The target is a bacterial protein annotated as containing the N-terminal domain of molybdenum cofactor biosynthesis protein F. The binding site spans several β-strands and their loops, with hydrophobic and aromatic side chains alongside polar and charged ones.

Target sequence: MESDPVRGKTIRWTYEDGPMAGKSFEHSFRSDGTVTWRETGAEKTPKQPTNGERKTGKGQVDSQAKYEISPVNDEVYAVSYLSGSGYTLTSVLDFARGTVVSVASNEKELVVQRGTFEVAERVG

The starting design is a 68-residue helical minibinder: SLEREYATARFFGSDESIATLERYFDALRPEHRRELREILERMRDEGAGGYSDAAERFVRRVAEAERQ

Every structure here is predicted, and every change in binding is a computer's assessment of that structure rather than a measurement.

The binder engages mainly through helix 1. Its Phe11 lies against the target's Pro19, Met20, Tyr87, Ala104 and Val111, and its Phe12 against Tyr15, Met20, Phe25, Trp37 and Leu89. Binder Arg10 forms a salt bridge with target Glu109. This design is the initial running best, the one each mutant is built from and compared with until another replaces it.

When R4E/F11Y is modeled, the complex is greatly destabilized. Binder Arg4 had touched target Met20 and Lys23 and hydrogen-bonded to the Ala21 backbone. The mutant reverses that charge and adds a hydroxyl to the ring at 11, in largely nonpolar surroundings. It cannot be placed reliably on the target, and either mutation could be responsible.

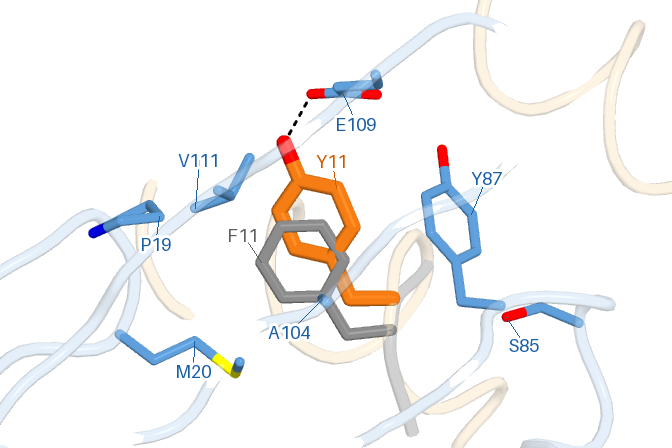
F11Y near target Met20, Tyr87, Ala104 and Val111, with the old side chain gray, the new one orange and target residues blue. Dashes in these pictures mark polar contacts in a single prediction; the text counts only contacts that most of the models share.

Relative to the running best, I39D/Y51S is predicted to bind worse. In helix 3, binder Ile39 had rested on target Ser85, a contact that aspartate does not maintain. Loop residue 51 gains a backbone-to-backbone hydrogen bond with Ser85, but the binder shifts. Helix 1 loses packing on target Pro19 and Tyr87, and binder Asp53 approaches the similarly charged target Asp62. These costs seem to outweigh the new bond.

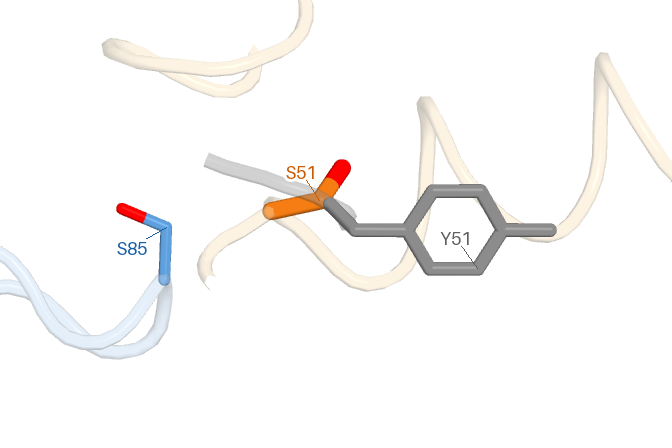
Y51S beside target Ser85, with the old binder superimposed on the new pose.

The predicted effect of E5Q/F12M is much weaker binding. Binder Gln5 keeps only a hydrogen bond to target Lys23, where glutamate made a salt bridge. Binder Met12 retains most of the ring's neighbors but loses target Tyr15 and the backbone hydrogen bond to Trp37. A flexible chain may fill this aromatic pocket less well than a flat ring, though the lost charge could also matter.

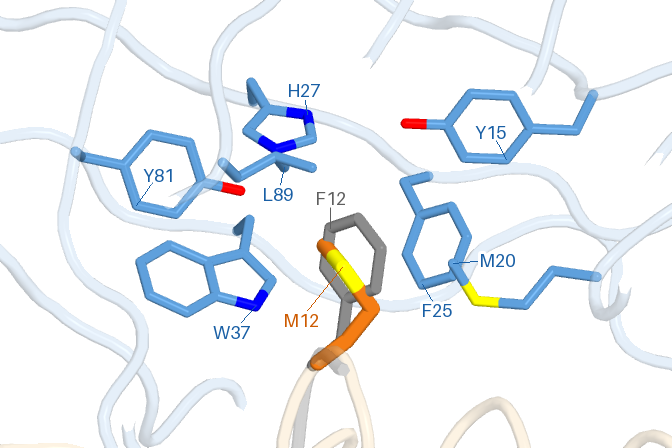
F12M among target Tyr15, Met20, Phe25, Trp37 and Leu89.

If E5Y/G50L is made, the binder is expected to bind worse. Binder Tyr5 lies against target Lys23 but cannot pair with its charge, and binder Arg4 loses contact with target Met20. Leu50, like the loop glycine it replaces, only grazes target Val61 and Asp62. The lost salt bridge is a plausible cause, although replacing glycine may also strain the loop.

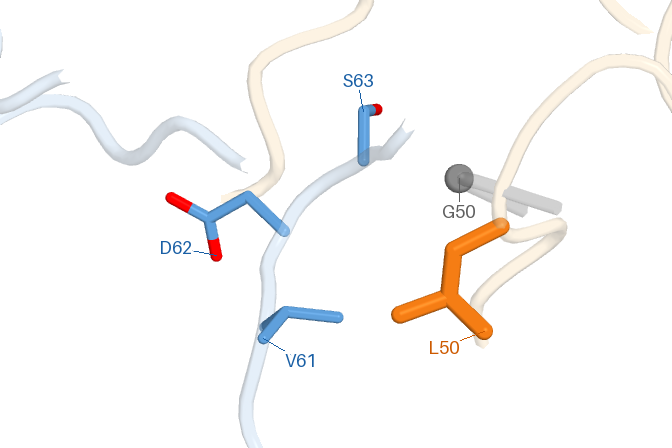
G50L near target Val61, Asp62 and Ser63.

With E5R/I39Q included, the binder is predicted to fall far short of the running best. No dependable pose emerges, so only the old contacts offer clues. Binder Arg5 would put a positive charge beside target Lys23, and Gln39 replaces the nonpolar side chain that rested on target Ser85.

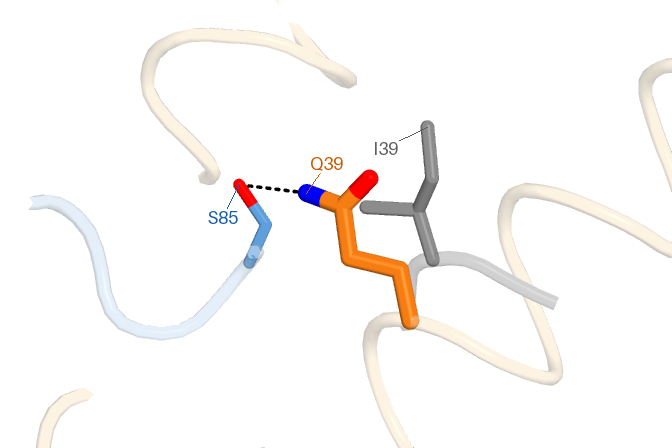
I39Q and target Ser85.

Predicted affinity after M43N/G49T is sharply reduced. Binder Met43 had covered target Gly84 and Ser85, which a short, polar asparagine may be unable to do. Binder Gly49 had no consistent contact to lose. The mutant's placement is too uncertain to reveal new contacts.

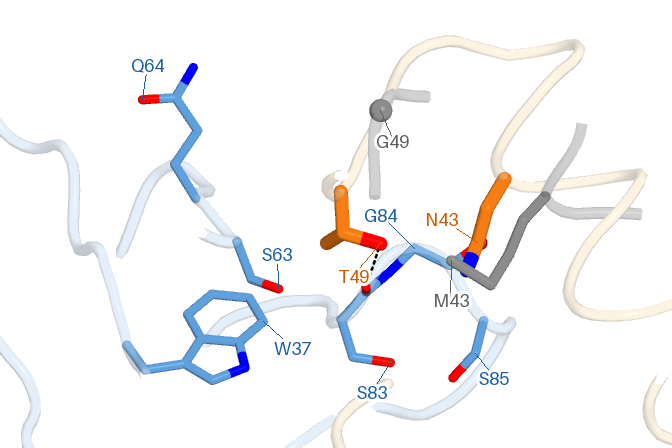
M43N/G49T near target Gln64, Ser83, Gly84 and Ser85.

When T8S is modeled, the complex is stabilized. Binder Thr8 had pressed against target Met20, Lys23 and Phe25. Serine, one methyl group smaller, keeps Met20 and gains a hydrogen bond to target Glu39. Binder Ala7 now reaches Met20 too, and binder Glu5 no longer sits close to Glu39. The smaller side chain probably lets the helix settle while presenting its hydroxyl to the carboxylate. This mutant becomes the running best.

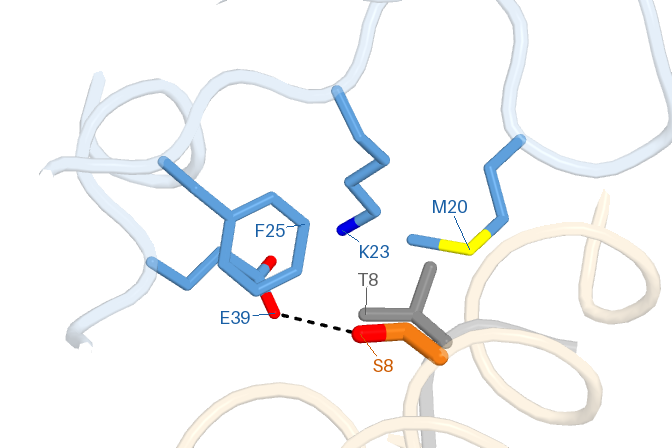
T8S among target Met20, Lys23, Phe25 and Glu39.

Relative to the running best, A7I/E16R is predicted to bind much worse. Arginine at 16 looks attractive, since binder Glu16 lies near the negative target Glu39. However, binder Ala7 already touches target Pro19 and Met20, and isoleucine may not fit there. Without a trustworthy pose, neither mutation can be singled out.

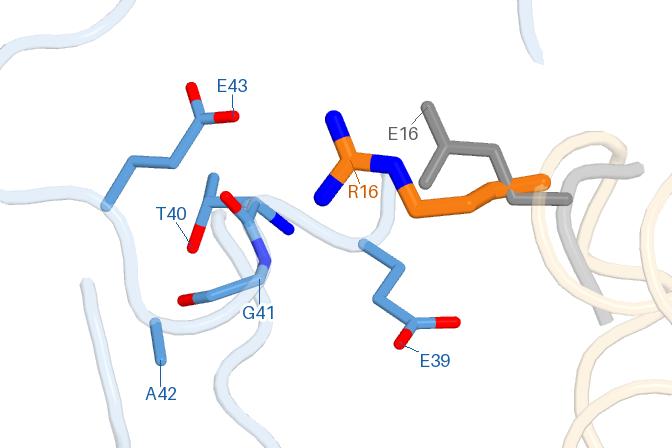
E16R near the target segment from Glu39 to Glu43.

The expected effect of G13P/S14E is far weaker binding. Both mutations lie in the loop after helix 1, and the resulting pose is unresolved. Binder Ser14 had hydrogen-bonded to target Glu39, which a glutamate would tend to repel. Gly13 hardly met the target, but proline would restrict the backbone right beside binder Phe12.

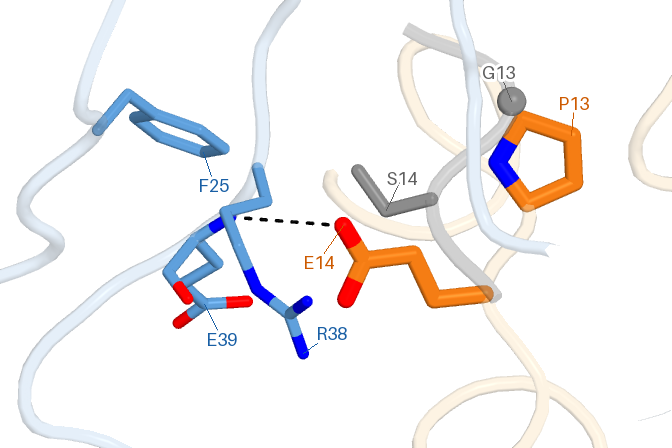
G13P/S14E near target Phe25, Arg38 and Glu39.

If G49I is made, the binder is expected to bind about equally well. Binder Gly49 only brushes target Val61 and Gly84, whereas isoleucine rests on Gln64. An added contact with a polar side chain evidently need not bring a gain, and the mutation is not kept here.

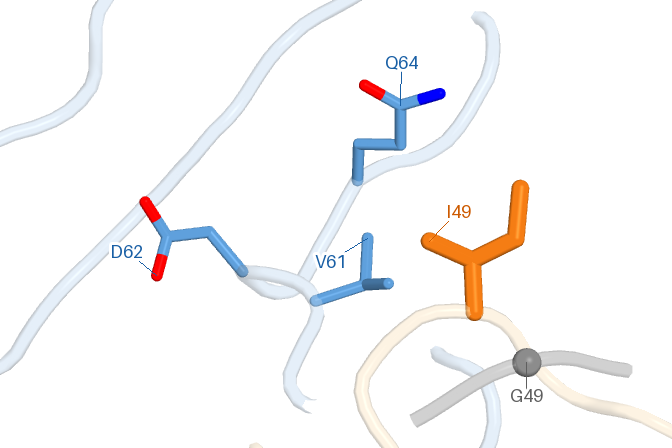
G49I near target Val61, Asp62 and Gln64.

With F12Y/E16I included, the binder is predicted to outbind the running best. Binder Tyr12 keeps the ring's packing on target Met20, Phe25, Trp37 and Leu89 and adds a hydrogen bond to Tyr15. Burying a hydroxyl is usually costly unless it finds such a partner. In helix 2, Ile16 lies against target Glu39, replacing a repulsive charge. Binder Ser8 also gains contact with target Lys23, while Arg4 loses Met20. Either mutation could supply the benefit, and both enter the running best.

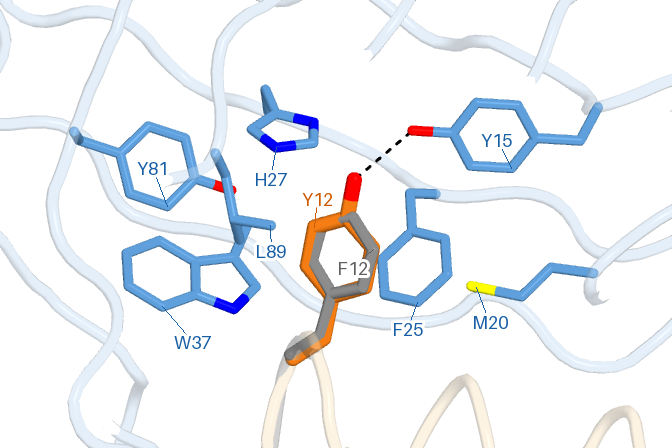
F12Y among target Tyr15, Met20, Phe25, Trp37 and Leu89.

Predicted affinity after E5R/S8L is greatly reduced, and the binder has no well-defined placement. Arginine at 5 again removes the salt bridge to target Lys23. Leucine at 8 cannot make serine's hydrogen bond to target Glu39, and it may crowd a spot where even threonine seems too large.

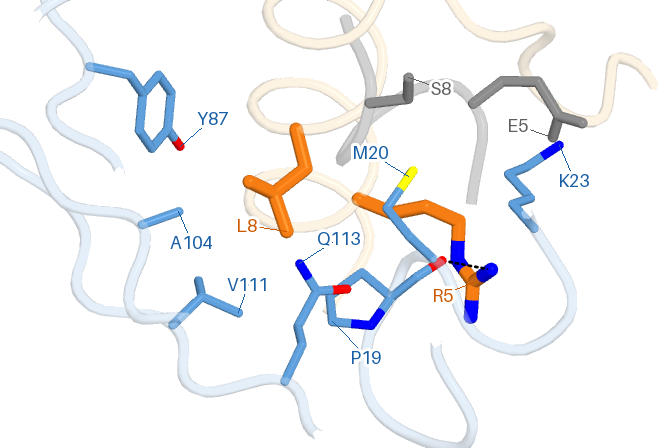
E5R/S8L with target Pro19, Met20, Lys23 and Tyr87.

When D15P/S17F is modeled, the complex is strongly destabilized. Binder Ser17 had hydrogen-bonded to target Glu39, and phenylalanine substitutes bulk for that hydroxyl. Asp15 had no regular partner on the target, though proline could alter the start of helix 2. Both explanations are tentative because the mutant's pose is unreliable.

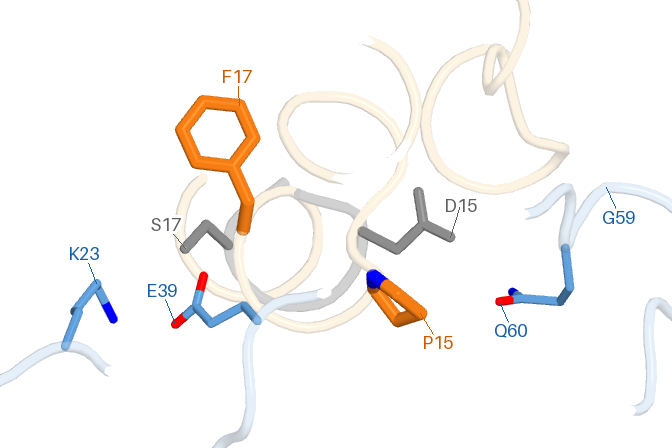
D15P/S17F superimposed on the earlier design's pose, with target Lys23, Glu39, Gly59 and Gln60.

Relative to the running best, S8G/Y51R is predicted to bind far worse. Binder Gly8 loses target Glu39 and Lys23 and scarcely reaches Met20, while Arg51 finds no lasting partner. Binder Glu5 and Phe11 also lose some packing. New contacts, including a salt bridge from binder Asp53 to target Lys58, do not compensate. Smaller may not always be better at 8, since glycine lacks the hydroxyl and tends to loosen helices, but Y51R could contribute.

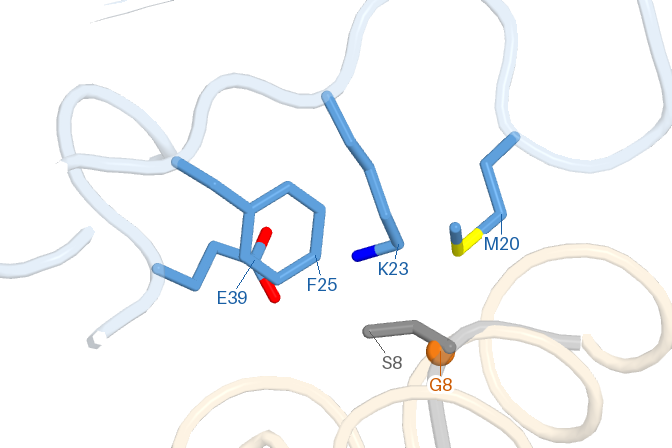
S8G among target Met20, Lys23, Phe25 and Glu39.

The predicted effect of F25L/G49I is stronger binding. This position 25 is in a binder loop, and neither residue there makes sustained contact with the target. Binder Ile49 again rests on target Gln64, which made little difference in an earlier background. The contacts therefore do not explain the gain, which might come from within the binder. Both mutations join the running best.

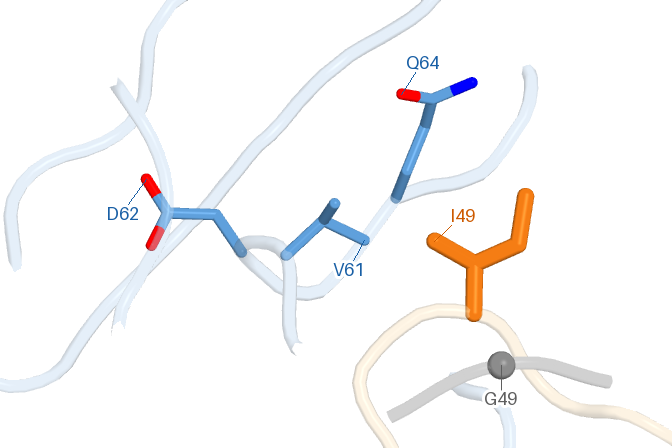
G49I beside target Val61, Asp62 and Gln64.

If I49A/D53E is made, the binder is expected to bind about as well as before. Binder Ala49 gives up the packing on target Gln64, and residue 53, in helix 4, only skims the target as either acid. This again suggests that the Gln64 contact matters little. The running best is unchanged.

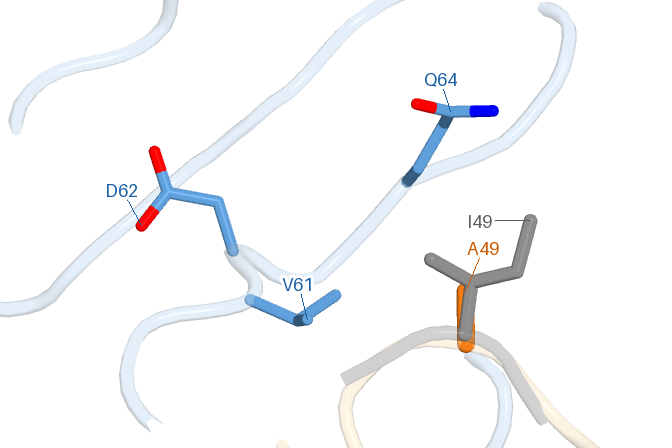
I49A near target Val61, Asp62 and Gln64.

With F11Y/Y12W included, the binder is predicted to underperform the running best by a wide margin. Binder Tyr11 gains a hydrogen bond to target Glu109 but loses Pro19 and Met20. Binder Trp12 reaches further, to target Ser102 and Ala104, yet loses the hydrogen bond to Tyr15. Enlarging both neighboring rings may spoil their fit despite the new contacts.

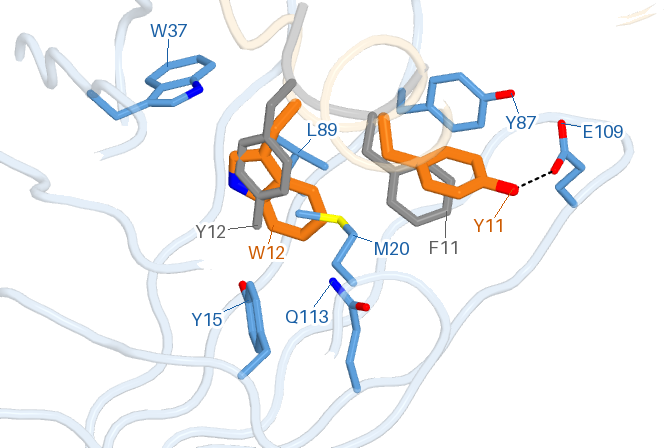
F11Y/Y12W with target Tyr15, Met20, Trp37, Tyr87, Leu89 and Glu109.

Predicted affinity after E5K/F11R is severely reduced, with no credible pose. Binder Lys5 would face the like charge of target Lys23, and binder Arg11 would bring a charge into the nonpolar pocket that held phenylalanine. Either could be enough to disrupt the interface.

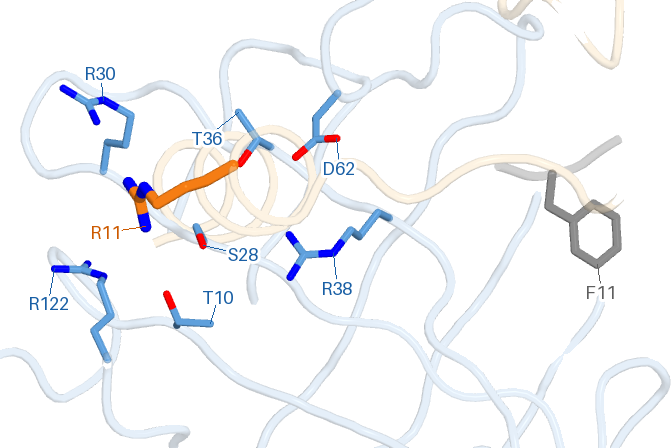
F11R superimposed on the earlier design's pose, with target Thr10, Ser28, Arg30, Thr36, Arg38 and Asp62.

The best design overall carries T8S/F12Y/E16I/F25L/G49I. It is predicted to bind far better than the start, with a confidently modeled interface.

Final sequence: SLEREYASARFYGSDISIATLERYLDALRPEHRRELREILERMRDEGAIGYSDAAERFVRRVAEAERQ

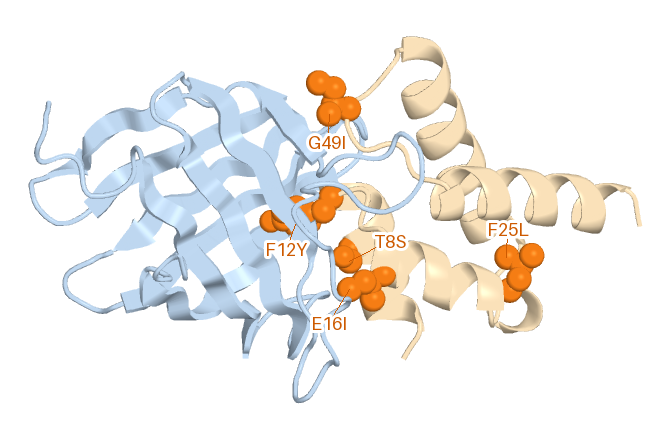
The whole final complex, with the target pale blue, the binder pale orange and side chains that differ from the start as orange spheres.

The predictions favor a binder anchored by adjacent aromatic rings: phenylalanine at 11 against target Pro19, Met20, Tyr87, Ala104 and Val111, and tyrosine at 12 against Phe25, Trp37 and Leu89, with its hydroxyl paired to Tyr15. Around target Glu39, they favor small hydrogen-bonding serines at binder positions 8, 14 and 17, and an uncharged isoleucine at 16. Binder Glu5 complements target Lys23. Binder Arg10 pairs with target Glu109, though it was never varied. Nonpolar side chains at binder 39 and 43 cover target Ser85, while position 49 appears tolerant and the role of Leu25 remains unexplained.

The predictions argue against removing or reversing the charge at 5, replacing Phe11 with a polar or charged residue, and using methionine or tryptophan at 12. They also disfavor added bulk at 7, 8 or 17, glycine at 8, proline at 13 or 15, an acid at 14, and polar residues at 39 or 43. These warnings come from paired mutations, so each is an inference. Across the series, close fit and well-matched polar partners appear to matter more than simply adding contacts.